Designing a minibinder for a putative antitoxin from Cyclonatronum

The target is a putative toxin-antitoxin system antitoxin component of the TIGR02293 family, from Cyclonatronum.

Target sequence: MVHQIRPLMSDPKHINILEDTAVPYLSDKTSRKFLSMARNGLTISELNQLMESAPLTLSDWAHILCISERSLQRYQKSGHRFPVPESEKLLRIGQLFNKGRTVFGSDEKFFGWLKDRSAALGGESPLSLLDSIFGLDMVLDELMRIEHGVFA

Starting binder: MTKKEQARKLGEKLLAFMKELGFSEEEALEKAGQVAKEIRLMSPFLTQRTINLLIDSYKEEFVDEYKESNPEIAEKFEKFFEEVKKEFSQ

Folding the sequences together gives this model.
């Protein structure tokens, strides 16, 4: 459920520049925590935790990570620490899922939307776009439009 | 222990600890609440390993904030976070 909270006040130099970003603003201290986590590297244990929270298939996760299912299965069997780019993507995927759950109000609605083809996204599903940081940004932008469209 | 329970437990412990140290309820609630919120934001990725990394990061943050103005308080924060890390490891 999205509520009408942030009317843009008459401070255009501050609000318009910041409110149009695709990613929700995080404080510097919180961003430093995410940065430190990405630099340390997520492991397969953290990926498994994320996977347990979402009704997505192994094939879906392999797509998101841009690896084969065979490689992902091998990581699950023998362990793995993801390098910075993959760790950062996974952290952003977790943030996207948190945001999507909030916008749609339930797991069922959010993941249904994530899997369905979308005209707003050029006929692709949001899920299909998550193999790319640009695609992730497009999906986040669409979530923000859905949330803010309630304000009009 | 669930991820939500870990965030709540750390927040509650930090809140109580800061009040014992003489911080105002307002400041203690603000800082403990922020810690709890940040751990909840990380909830999709909370494992024993990442909880330890986060606790170490909070230890550094709180120690650094007070080490010049009140070294005794900084030392107490260091001990507090080390004790919490041990507790969450069990």

All structures and outcomes here are computed predictions, and none has been checked by experiment.

1. The first substitution is T to R at position 50, in the binder's third helix, and predicted binding heads steeply downward. T50 rests against the target's M37 and E46, whereas the arginine variant has no reliable docked arrangement. Arginine could in principle pair with E46, but the space may be too tight for it. The starting binder remains the template, the best design so far and the one from which the next variant is made.

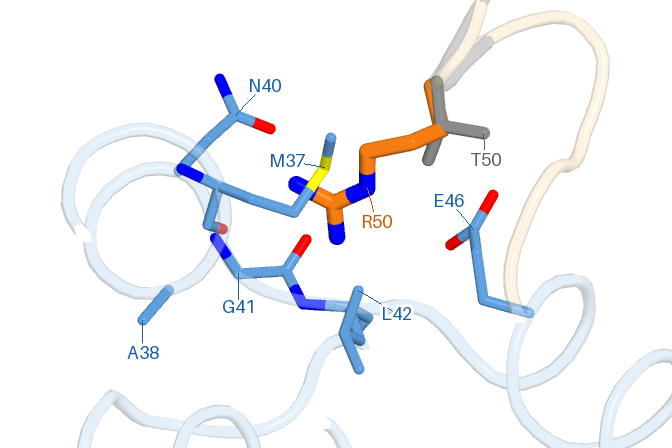
T to R at position 50, overlaid on the earlier pose near target M37 and E46, with the old side chain gray, the new one orange and target residues blue. Dashes in these pictures mark polar contacts in a single prediction; the text counts only contacts that most of the models share.

2. Two substitutions come together: L to Y at position 46, in a binder loop, and E to R at position 61, in the third helix. They are predicted to leave the binder holding the target far less tightly. L46 only grazes the target's Q49, while E61 forms salt bridges with target K29 and K33. The variant cannot be placed with confidence. Charge reversal beside two lysines is a plausible cause, although the tyrosine may contribute. Neither is kept.

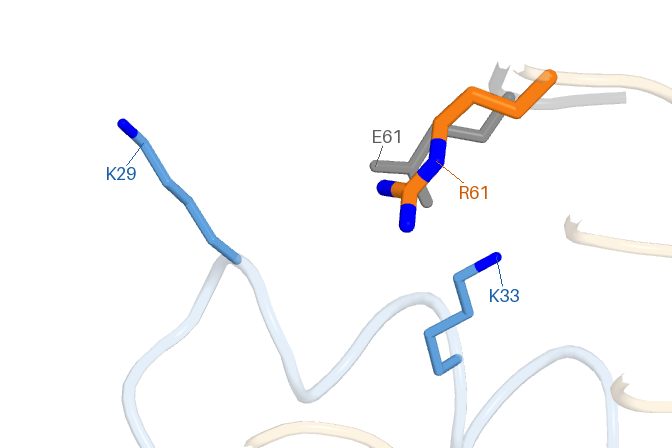
E to R at position 61, with target K29 and K33.

3. The expected effect of E to K at position 61, made alone, is that binding gets weaker. Both salt bridges disappear, and the lysine makes only glancing contact with target K33. The binder shifts, its L41 meeting target P24 and its E38 losing a hydrogen bond to target T30. This positive patch appears to want an acidic partner, and E61 stays.

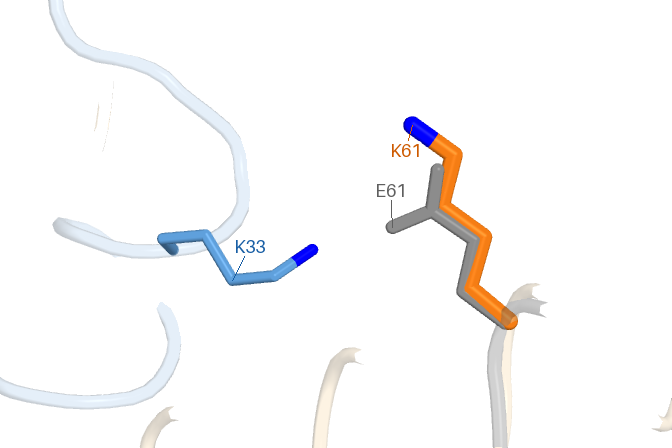
E to K at position 61 beside target K33, with the old binder overlaid on the new pose.

4. The variant with S to L at position 57, in the third helix, is predicted to bind more avidly than the template. Serine touches and hydrogen-bonds to target K33. Leucine gives up the bond but lies against both K33 and S36. The binder's E38 and M42 also gain contact with K33, including a salt bridge from E38. A lysine has a long hydrocarbon stem, and covering it may be worth more than one exposed hydrogen bond. This variant becomes the template.

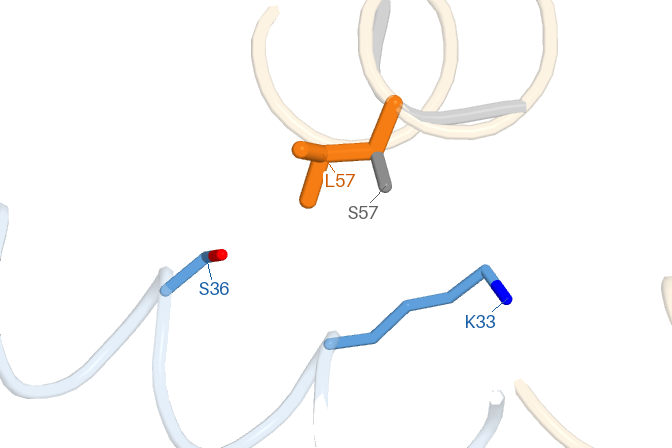
S to L at position 57 beside target K33 and S36, with the old binder overlaid on the new pose.

5. Under L to Q at position 29, in the second helix, predicted affinity holds steady. Neither side chain makes a lasting contact with the target, which may be why exchanging a nonpolar group for a polar one matters little. The template keeps L29.

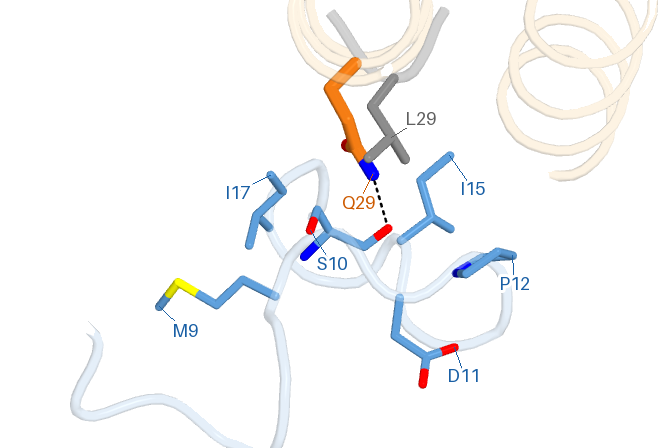
L to Q at position 29, with target residues including M9, P12, I15 and I17.

6. For E to K at position 38, in the second helix, the direction of predicted binding is sharply downward. E38 hydrogen-bonds to target T30, forms a salt bridge with K33 and leans on both. With lysine, no dependable complex emerges. As at position 61, a positive charge replaces a partner of K33, so repulsion is a reasonable inference. E38 is retained.

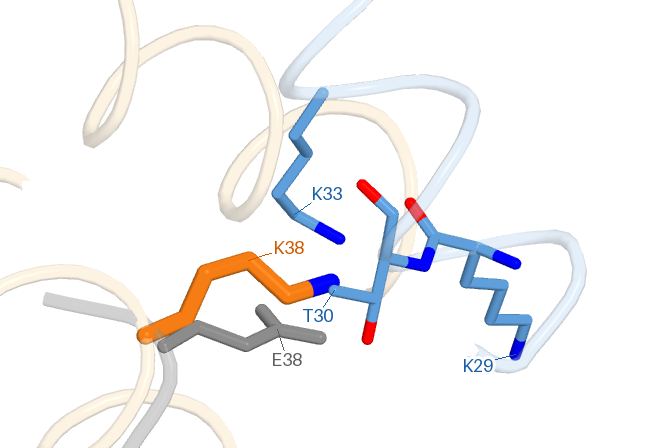
E to K at position 38, overlaid on the earlier pose near target K29, T30 and K33.

7. As modelled, L to F at position 57 leaves the binder gripping the target less tightly. Leucine spans target K33 and S36, but the phenyl ring touches only S36. A backbone hydrogen bond between binder L46 and target Q49 also goes. Losing the cover over K33 may be the cost, so a larger hydrophobic group is no automatic gain. Leucine stays.

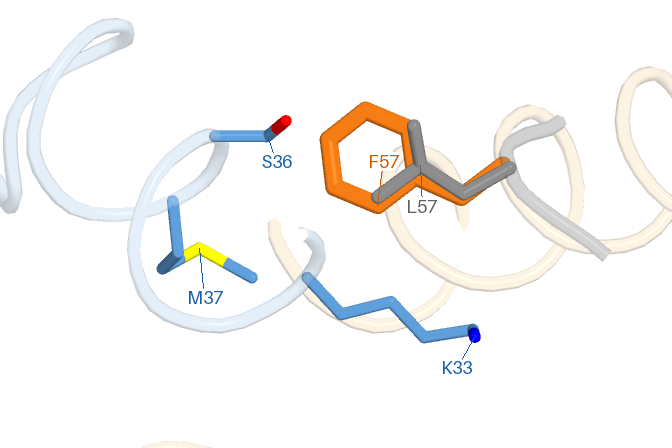
L to F at position 57, with target K33, S36 and M37.

8. The effect of K to V at position 37, in the second helix, together with L to I at position 57, is that predicted binding gets weaker. Binder K37 just brushes target D20, and valine has no stable contact. Isoleucine keeps target K33 but misses S36. The binder moves, and its E61 no longer lies along target K29. Both new residues branch at the beta carbon, which helices tend to disfavor, but their effects cannot be separated. The template is unchanged.

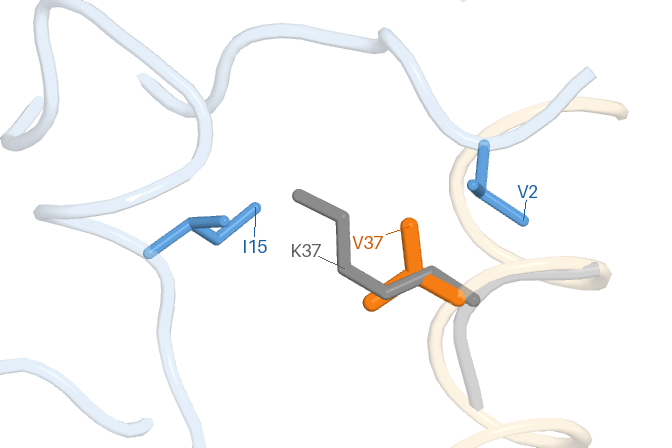
K to V at position 37 with target V2 and I15, the old binder overlaid on the new pose.

9. The variant with T to H at position 50 is expected to bind far less avidly than the template. Histidine keeps contact with target M37, reaches L42 and hydrogen-bonds to the backbone of G41, but it loses E46. The pose changes, and binder E38 no longer rests on target K33. Taken with the arginine result, this suggests a site sized for a small residue, where new contacts do not repay displacing the binder. T50 stays.

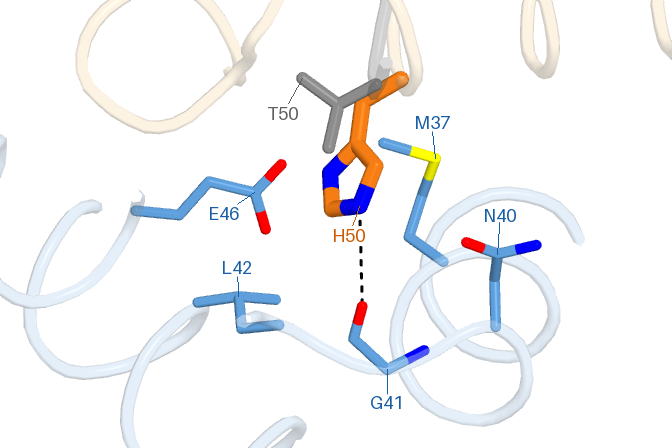
T to H at position 50, with target M37, G41, L42 and E46.

10. Under R to Y at position 49, in the third helix, predicted affinity stays about level. Arginine hydrogen-bonds to target N40 and the G41 backbone, touches T43 and pairs with E46, but sits near the like charge of R81. Tyrosine bonds to the backbones of N40 and G41, lies against T43 and E46, and hydrogen-bonds to R81. Losing a salt bridge and relieving a repulsion may roughly cancel. R49 is kept.

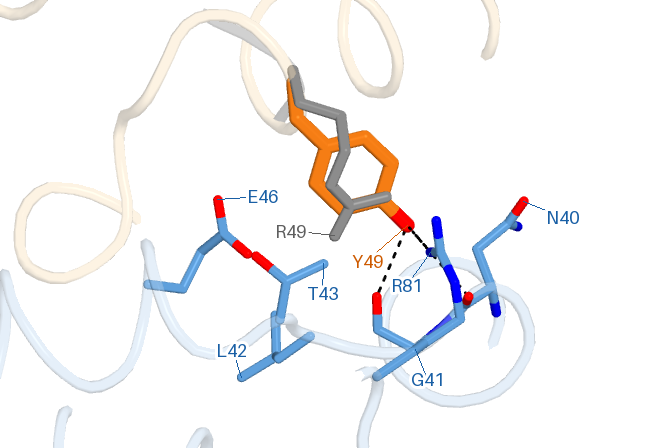
R to Y at position 49, with target N40, G41, T43, E46 and R81.

11. For A to Y at position 36, in the second helix, predicted binding shows no clear movement. Alanine has no persistent contact, whereas tyrosine touches and hydrogen-bonds to target E19. The binder shifts, its R40 pairing with E19 and its L29 meeting target T21, while its L46 loses the backbone bond to target Q49. Extra contacts in this region bring no evident net benefit, and A36 remains.

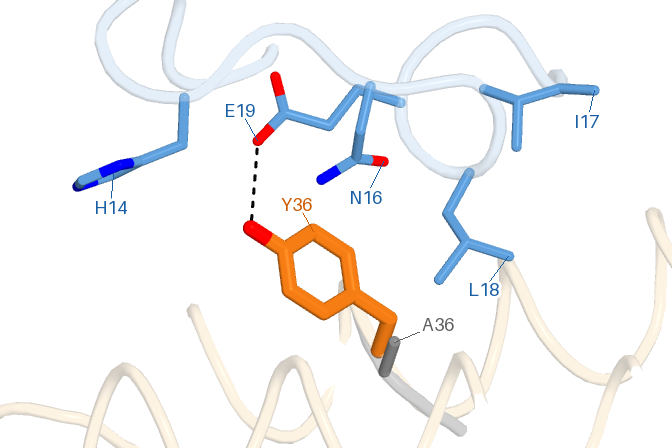
A to Y at position 36, with target I17, L18 and E19.

12. A to V at position 7, in the first helix, is predicted to leave the binder holding the target just as tightly. Neither residue engages the target consistently. Binder E38 loses its packing against target K33, and binder L46 its bond to target Q49, without apparent cost. The substitution is not carried forward.

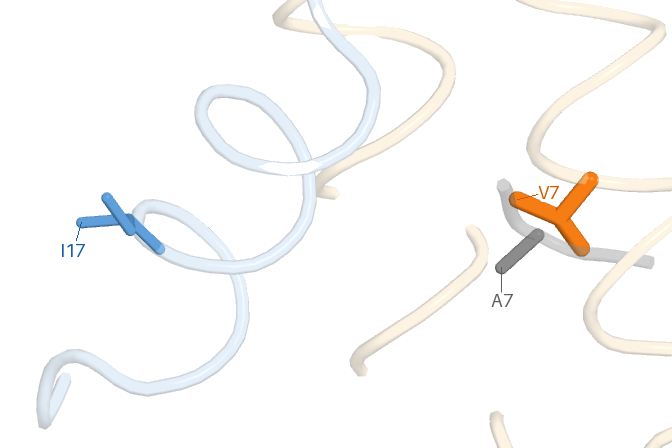
A to V at position 7, with target I17.

13. The computed effect of M to F at position 42, in the second helix, is that binding gets stronger. Both side chains sit against target K33, F34 and M37, so the identity of the partners does not explain the gain. A flat, rigid ring may fill this largely nonpolar patch better than flexible methionine, with less freedom to lose on binding. The F42 variant is the new template.

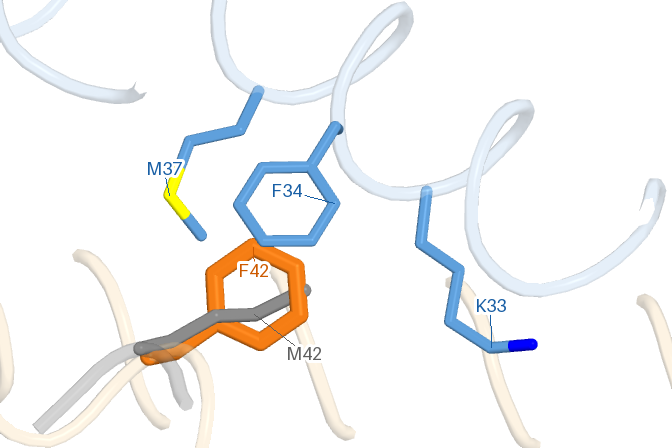
M to F at position 42, with target K33, F34 and M37.

14. The variant with E to T at position 38 and F to W at position 42 is predicted to bind much less avidly than the template. Threonine hardly reaches target T30, giving up the glutamate's hydrogen bonds there and its salt bridge with K33. Tryptophan keeps target K33, F34 and M37 and adds L91. The lost polar contacts are a plausible cause, but the larger ring is not tested alone and may also fit poorly. Both are dropped.

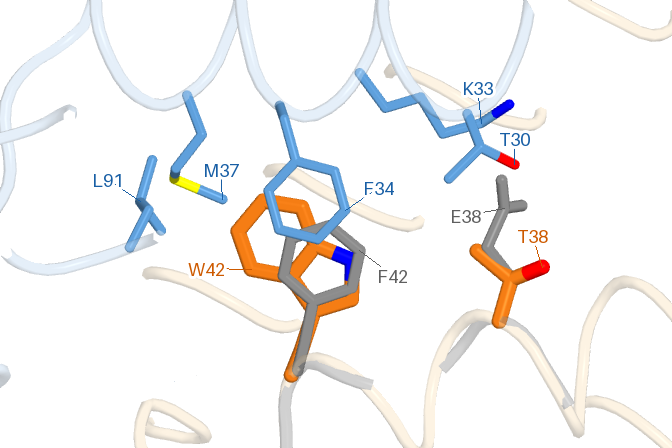
F to W at position 42 and E to T at position 38 near target T30, K33, F34, M37 and L91, with the old binder overlaid on the new pose.

15. Under L to Y at position 57, predicted affinity is essentially unchanged. Tyrosine preserves both of leucine's contacts, target K33 and S36, adds M37 and hydrogen-bonds to the S36 backbone. Compare phenylalanine, which is nearly the same size but misses K33. Reaching both K33 and S36 seems to matter more than size itself. The template keeps leucine.

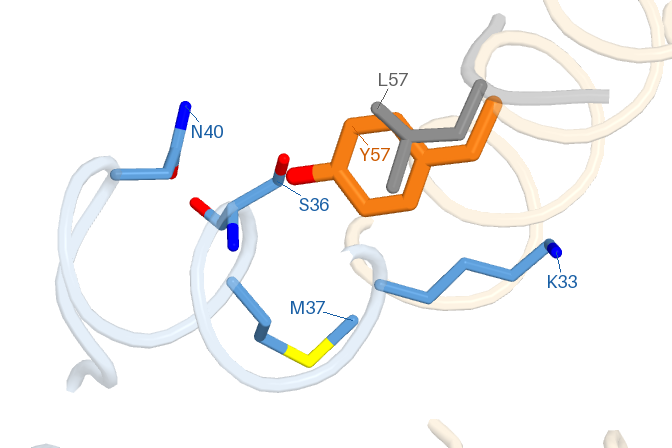
L to Y at position 57, with target K33, S36, M37 and N40.

16. For K to D at position 4, in the first helix, combined with F to V at position 45, in the loop before the third helix, predicted binding moves upward. Position 4 has no regular target contact in either form. F45 touches target L42, E46, L50, L90, L91 and G94, while valine touches only E46. The contacts therefore do not explain the improvement. The smaller side chain might ease crowding, or the charge change might help, but neither can be credited alone. Both enter the template.

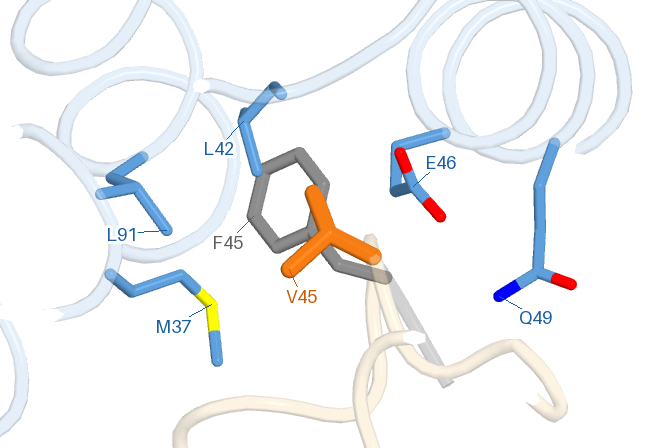
F to V at position 45 near target L42, E46 and L91, with the old binder overlaid on the new pose.

17. L to V at position 53, in the third helix, leaves predicted binding about as tight as before. Valine meets the same target residues as leucine, M37 and N40, so a shorter nonpolar group seems adequate. Binder L41 loses a backbone hydrogen bond to target N98, and binder E61 its packing against target K29, with no clear penalty. L53 is retained.

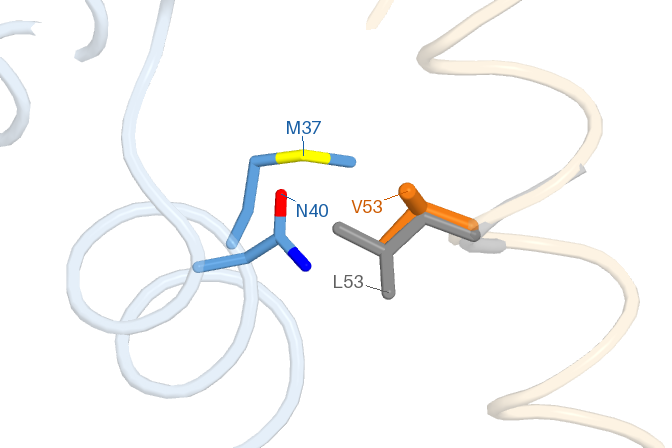
L to V at position 53, with target M37 and N40.

18. The expected effect of L to P at position 53 is that binding gets far weaker. Proline loses target M37 and scarcely meets N40. Other contacts break too: binder L54 with target M37, binder R49 with target N40, and binder F42 with target L91. New contacts from the binder's loop to target Q49 and L50 do not compensate. Proline lacks the amide hydrogen needed within a helix, and since valine is tolerated, helix distortion is the likelier cause. Leucine stays.

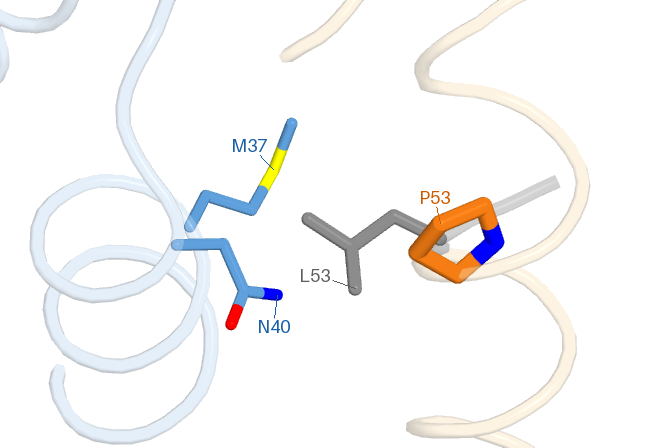
L to P at position 53, with target M37 and N40.

The best design overall is variant 16, which carries K to D at position 4, M to F at 42, F to V at 45 and S to L at 57. Its interface is modelled with confidence, and it is predicted to bind far better than the starting binder.

Final binder: MTKDEQARKLGEKLLAFMKELGFSEEEALEKAGQVAKEIRLFSPVLTQRTINLLIDLYKEEFVDEYKESNPEIAEKFEKFFEEVKKEFSQ

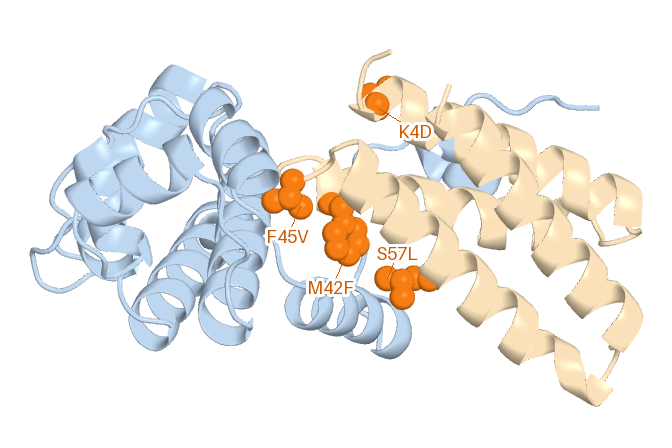
The whole final complex, with the target pale blue, the binder pale orange and side chains that differ from the start as orange spheres.

What does this target want? The predictions favor nonpolar cover over its K33, F34, S36 and M37, flanked by acidic residues. At binder position 42 they prefer phenylalanine to methionine. At position 57 they favor a side chain that reaches both target K33 and S36, as leucine and tyrosine do. Binder L53 and L54 cover target M37, with valine also acceptable at 53, and binder Y58 adds contact with target K33. Glutamates at binder positions 38 and 61 meet the target's lysines, the first pairing with K33 and the second with K29 and K33.

Around target E46, the predictions favor the small threonine at binder position 50, and accept either arginine or tyrosine at 49, both of which hydrogen-bond to target N40 and G41. Valine serves at binder position 45, at least alongside D4. The substitutions tried at binder positions 7, 29 and 36 make little difference.

The predictions argue against positive charge at binder positions 38 and 61, bulky residues at 50, phenylalanine at 57 and proline at 53. Throughout, they favor side chains that suit the space and local charge, and additional contacts alone are no guarantee of better predicted binding.